Student: The target is a head decoration protein from Negativicutes: MAELITTTTGVHYDDLIGGTNVSVVTANVAVSGATLARGALLTVTDGTAAASAKGAAANAILAASVVAEDTVATVYVKGQFNRESVIVAEGDDINSHEAELRNVGIYLTSLKG

The starting design is a 74-residue minibinder: SSEEEEFIKYLEKYFKRFFKENKKEYGSEFSYEFIERTMRNMIKIYNKKHGVDFDPEEVIEEVMEKLPEMIEEL

Predicted structure:
């Protein structure tokens, strides 16, 4: 196995991050009383993040989980993210948010080719 | 100070949770540059909200010193 470790591309991306052609940009925002997983679709208003309600405008994706005691969250505000990995409210559709997310520099990609 | 020590402990707890959850999802190793940038942002927000002036370099140095051990204990 001459090149078992192929480092020419050098990149493993997780199921959330959809590519490296657009650099991710993070921010830290306030959060209160939330329990949310990495990849949750978020609405940040006046520097405070909450999970996006079904059909609500969205502008960020949660980078690391938060628990109720947290007062600050790390969120992605720009980058490429696989639509299959973004967590939305029950009954919501990530594709309905695509245009608004693109307007803020968040680009949905697909794990399917 | 005691408040600074409590904030440092909070950062350690935050990053321990972060590492546990994201260790496998990145597919590559964590970037120390990412972690340092995140801490600088969190320190800035905390200082502003609480009217304190914690030295970012001192806080980051202390947390980063403990990170390898925290990851190994997971």
């Amino acid at each position: 196995m001459a090149e078992l470790i192929t480092t020419t591309t050098g990149v493993h991306y997780d199921d959330l991050i959809g590519g490296t052609n657009v650099s991710v940009v993070t921010a830290n925002v306030a959060v209160s009383g939330a329990t949310l997983a990495r990849g949750a679709l978020l609405t940040v208003t006046d520097g405070t993040a909450a999970a996006s309600a079904k059909g609500a405008a969205a502008n960020a994706i949660l980078a690391a989980s938060v628990v109720a005691e947290d007062t600050v969250a790390t969120v992605y505000v720009k980058g490429q993210f696989n639509r299959e990995s973004v967590i939305v409210a029950e009954g919501d559709d990530i594709n309905s948010h695509e245009a608004e997310l693109r307007n803020v520099g968040i680009y949905l990609t697909s794990l399917k080719g | 100070s005691s408040e600074e020590e409590e904030f440092i402990k909070y950062l350690e707890k935050y990053f321990k949770r972060f590492f546990k959850e994201n260790k496998k999802e990145y597919g590559s190793e964590f970037s120390y540059e990412f972690i340092e940038r995140t801490m600088r942002n969190m320190i800035k927000i905390y200082n502003k909200k609480h009217g304190v002036d914690f030295d970012p370099e001192e806080v980051i140095e202390e947390v980063m010193e403990k990170l390898p051990e925290m990851i190994e204990e997971l």

How does it sit?

Tutor: The structures and binding effects here are all computed, and none has been tested experimentally. On the binder's first helix, Lys13, Arg17 and Glu25 form salt bridges with target Glu69, Asp70 and Arg38, respectively. Binder Tyr10, Tyr14, Glu21 and Asn22 add hydrogen bonds, and Phe18 rests on target Ala64. On the second helix, Phe34 meets target Thr26, Asn41 hydrogen-bonds to target Asn28, and Met42 and Ile45 cover target Val72.

Student: Does Gly27Thr give the target a stronger partner?

Tutor: No, a roughly equivalent one is predicted. The first-helix glycine has no lasting contact, and threonine only grazes target Met1 and Ile5 in a shifted pose. The start remains the working design.

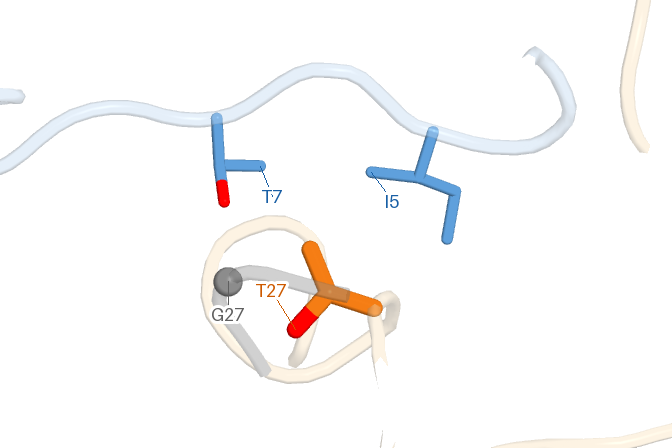
Gly27Thr near target Ile5 and Thr7, with the old residue gray, the new orange and the target's blue. These views use one predicted model apiece and draw its polar contacts as dashes; the text counts only contacts that most of the models share.

Student: How does binding shift, if at all, with Ile45Lys?

Tutor: Downward, in the prediction. Isoleucine lies against target Val72, whereas the lysine mutant cannot be placed reliably. A charge probably suits that nonpolar patch poorly.

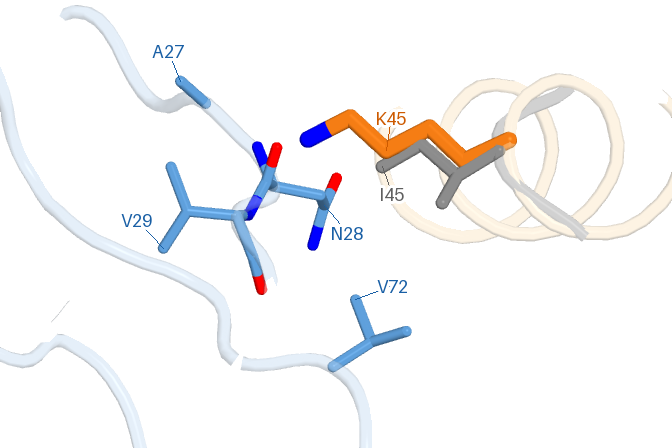
Ile45Lys with target Asn28, Val29 and Val72.

Student: Should Phe18Lys go into affinity maturation?

Tutor: No, it is expected to undermine binding. The ring covering target Ala64 is gone, and no dependable pose emerges, suggesting this spot needs hydrophobic bulk.

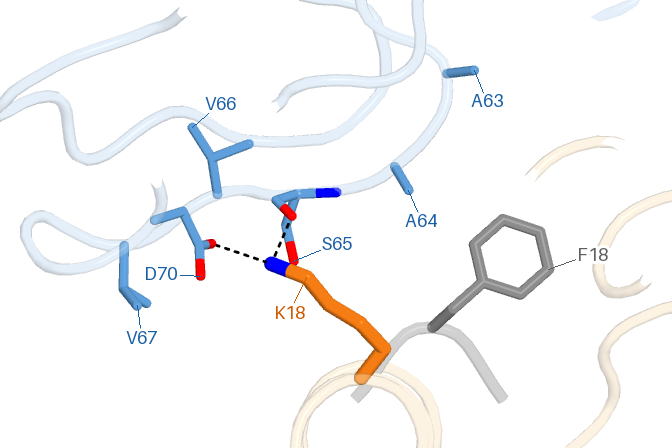
Phe18Lys with target Ala63, Ala64 and Ser65.

Student: Would the Glu25Asp mutant lose grip?

Tutor: No, its modelled grip stays about the same. The shorter aspartate gives up the salt bridge to target Arg38, so that bridge seems dispensable. The working design is unchanged.

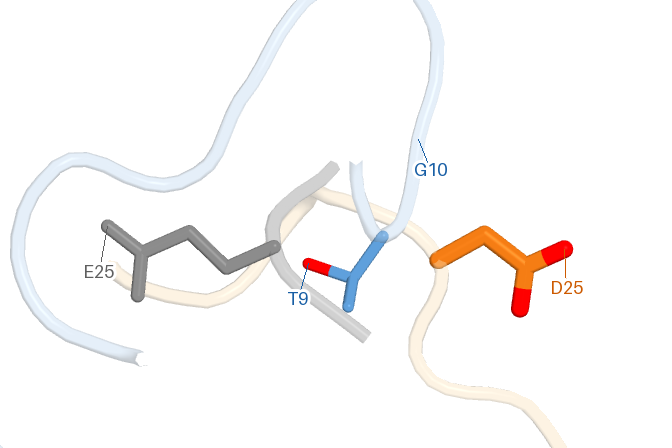
Glu25Asp with target Thr9 and Gly10.

Student: Does Arg17Thr strengthen the hold?

Tutor: No, predicted binding weakens, and the pose becomes uncertain. Short, neutral threonine cannot replace arginine's salt bridge to target Asp70.

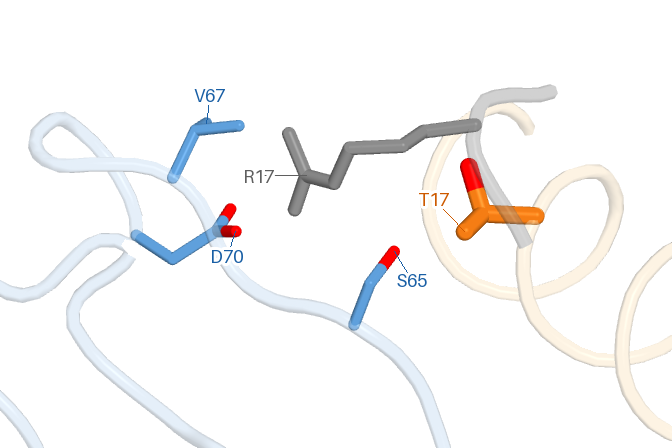
Arg17Thr with target Ser65, Val67 and Asp70.

Student: Does Lys23Arg + Glu25Leu make a stronger partner?

Tutor: Yes, a stronger one is predicted, and it becomes the working design. Neither lysine nor arginine at position 23 touches the target steadily. Leu25 trades the bridge to target Arg38 for nonpolar contact with target Ile17, while binder Ile45 picks up target Ala30. The added packing may help, but neither swap is tested alone.

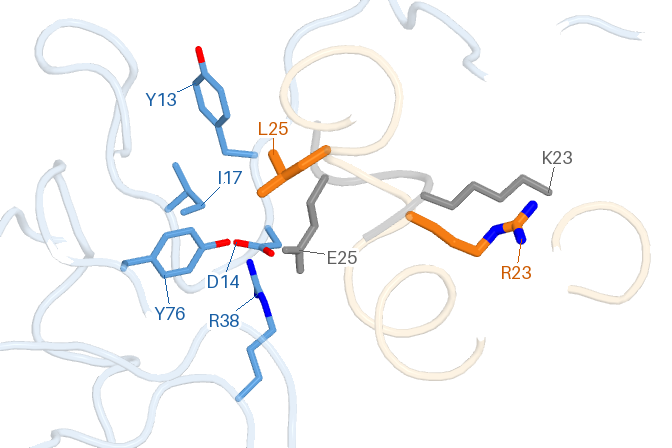
Lys23Arg + Glu25Leu with target Tyr13, Ile17 and Arg38.

Student: Which way, if any, does Lys24Leu move binding?

Tutor: Upward, by the computation, so it joins the working design. Lysine leans on target Tyr13, while leucine only brushes target Tyr13 and Asp14. The benefit may be indirect: binder Glu29 gains a hydrogen bond to target Ser23, and binder Phe30 settles onto target Val24.

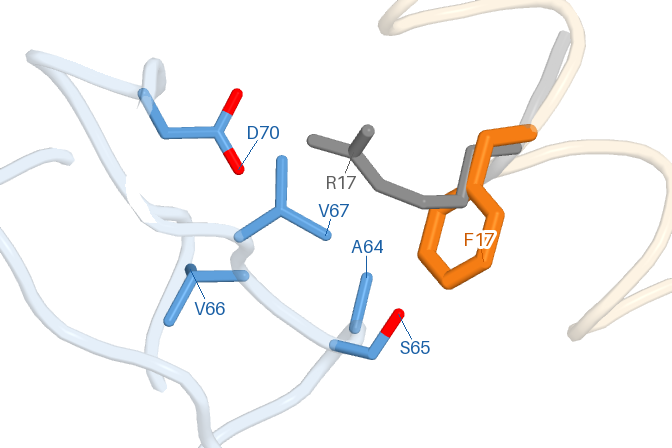
Arg17Phe with target Ser65, Val67 and Asp70.

Student: That takes Lys24Leu out of turn. On the working design just before it, how does Arg17Phe shift binding?

Tutor: Sharply downward, in the prediction. Arginine bridges to target Asp70 and hydrogen-bonds to the backbone of target Ser65. A phenyl ring can do neither, and no reliable pose results. Arg17 therefore stays, and Lys24Leu follows, giving the working design from here.

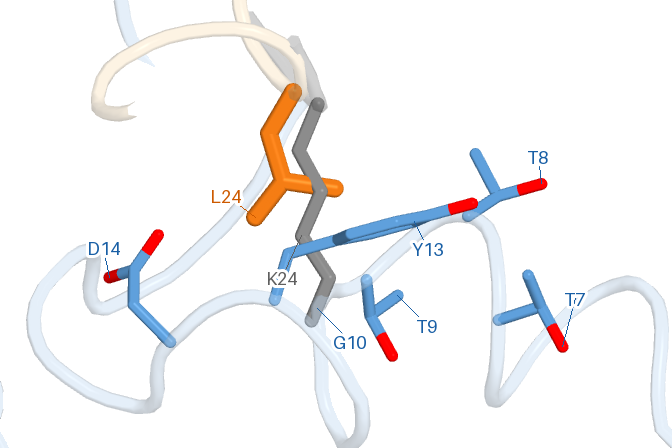
Lys24Leu with target Tyr13 and Asp14.

Student: Would Arg23Glu cost any grip?

Tutor: Yes, the modelled grip loosens. Arginine skims target His12, while glutamate finds no steady partner. The pose moves and the new contacts of binder Glu29 and Phe30 disappear, so the charge reversal may act through positioning.

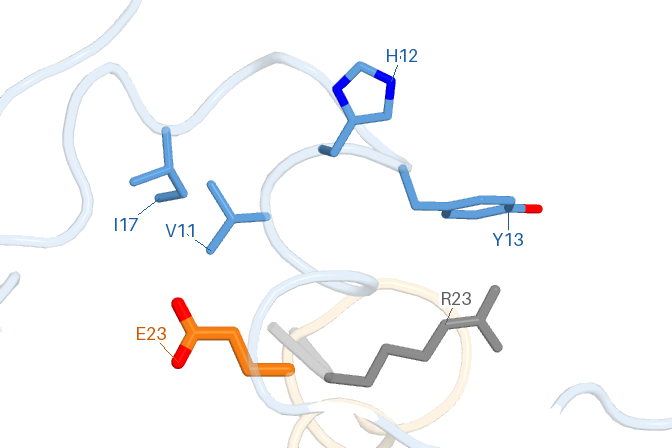
Arg23Glu with target Val11, His12 and Tyr13.

Student: Does Phe30Val strengthen the hold?

Tutor: No, computed binding gets weaker. From the binder's loop, phenylalanine reaches target Val24, and valine is apparently too short to do so. Binder Glu29 also loses its bond to target Ser23.

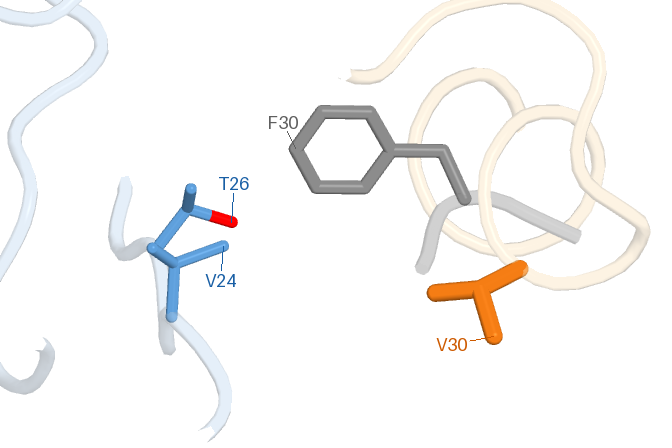
Phe30Val with target Val24 and Thr26.

Student: Is the Asn22Gln mutant a stronger partner?

Tutor: No, a weaker one is predicted. Asparagine hydrogen-bonds to target Arg38, Tyr76 and the backbone of Ala63. Glutamine keeps only the backbone bond, and the pose shifts, costing binder Tyr14, Glu21 and Glu29 hydrogen bonds too. Both side chains are amides, so length probably matters.

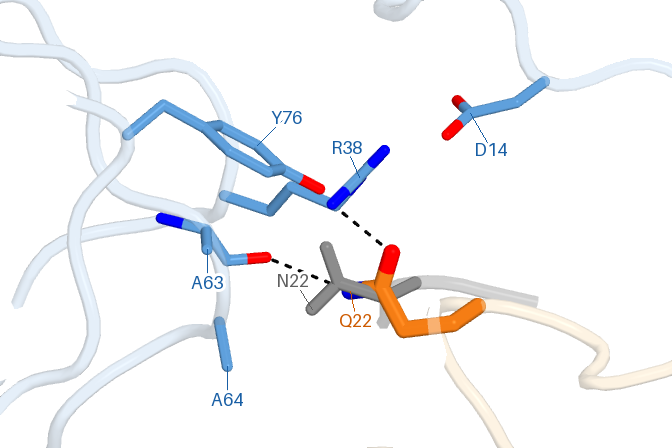
Asn22Gln with target Arg38, Ala63 and Tyr76.

Student: How does binding respond to Tyr14Leu + Asn22Glu?

Tutor: It falls steeply in the prediction, with no trustworthy pose. Leucine lacks the hydroxyl tyrosine can offer in hydrogen-bonding to target Thr74, and glutamate cannot donate hydrogen bonds as Asn22 does. Either swap or both could be responsible.

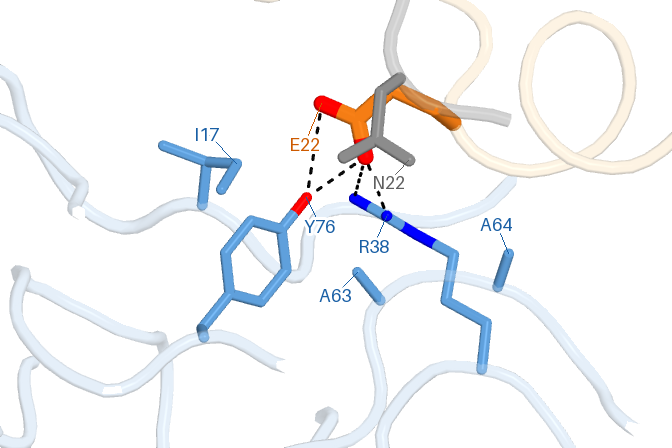
Asn22Glu with target Arg38, Ala63 and Tyr76.

Student: Should Leu25Asn + Thr38Gln go into affinity maturation?

Tutor: No, the pair is expected to undermine binding. Asparagine loses leucine's packing against target Ile17 and Val24. On the second helix, Gln38 hydrogen-bonds to target Thr26 and Asn28, where threonine only grazes the latter. Yet the pose shifts and binder Glu29 and Phe30 disengage, so the losses seem to outweigh the new bonds.

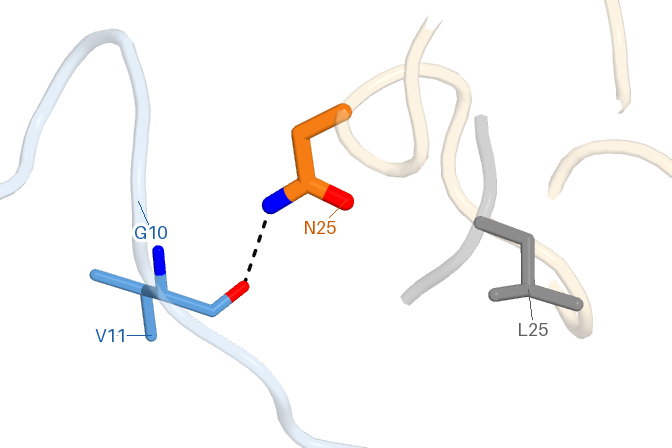
Leu25Asn with target Gly10 and Val11.

Student: Would Leu24His + Leu25Ile lose grip?

Tutor: Yes, its predicted grip loosens. His24 engages target Tyr13 and Asp14 more fully than leucine, even bonding to the latter's backbone. But Ile25 only skims target Ile17 and leaves target Val24, while binder Asn22 loses its bonds to target Ala63 and Tyr76. The two swaps' effects cannot be separated.

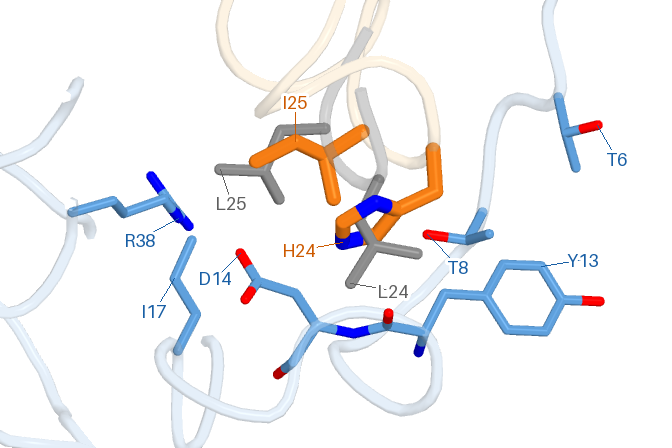
Leu24His + Leu25Ile with target Tyr13, Asp14 and Ile17.

Student: Does Thr38Gln alone strengthen the hold?

Tutor: No, modelled binding weakens. A light touch on target Asn28 gives way to a hydrogen bond with target Thr74, but the pose moves, and binder Glu29, Phe30 and Ile45 lose contacts. The longer side chain may nudge the binder out of place.

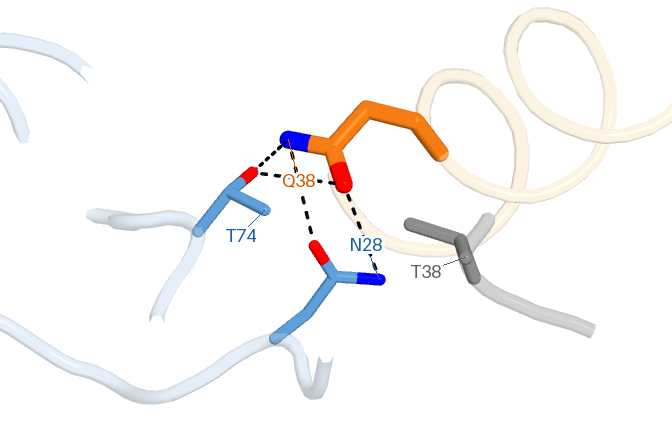
Thr38Gln with target Asn28 and Thr74.

Student: Does Tyr10Met give the target a stronger partner?

Tutor: Yes, a far stronger one is predicted, and it becomes the working design. Tyrosine hydrogen-bonds to target Asp70, whereas methionine lies against it. In the shifted pose, binder Tyr14 nestles against target Ala64 and Ala73, and binder Arg17 gains a bond to target Ser65, although binder Tyr14, Glu21 and Glu29 give up hydrogen bonds. Flexible methionine may let the first helix seat more snugly.

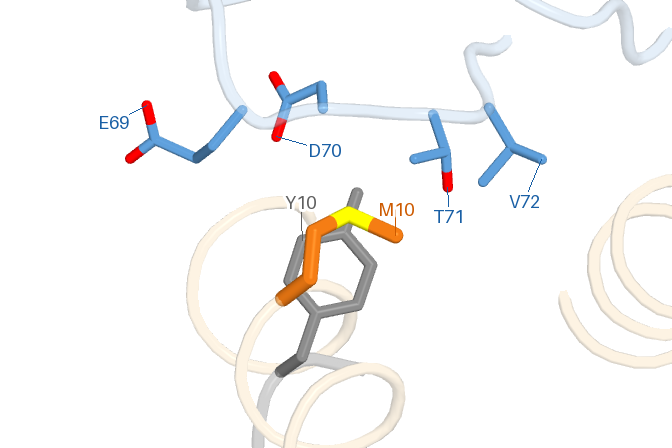
Tyr10Met with target Glu69, Asp70 and Thr71.

Student: Which design is best overall?

Tutor: The one carrying Tyr10Met + Lys23Arg + Lys24Leu + Glu25Leu, predicted to bind far better than the start: SSEEEEFIKMLEKYFKRFFKENRLLYGSEFSYEFIERTMRNMIKIYNKKHGVDFDPEEVIEEVMEKLPEMIEEL

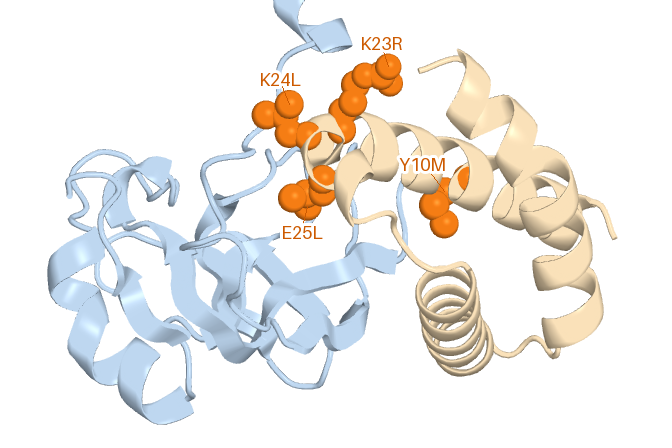
The final complex, with the target pale blue, the binder pale orange and side chains that differ from the start as orange spheres.

Student: What does this target want from a binder?

Tutor: The predictions favor hydrophobic packing around a few well-fitted polar contacts. On the first helix, that means flexible Met10 against target Asp70, aromatic Tyr14 and Phe18 over target Ala64, Arg17 bridging to target Asp70, Glu21 bonding to target Ser65, and the short amide of Asn22 at target Arg38. On the second, Phe34 covers target Thr26, Asn41 bonds to target Asn28, and nonpolar Met42 and Ile45 cover target Val72.

They also favor keeping binder Arg23, Leu24, Leu25 and Phe30, though of these only Leu24 shows clear contact in the final pose. Avoid lysine at binder positions 18 and 45, glutamate at 23, replacing Arg17, and lengthening 22 or 38 to glutamine. A new hydrogen bond seems a poor trade when it unseats other contacts.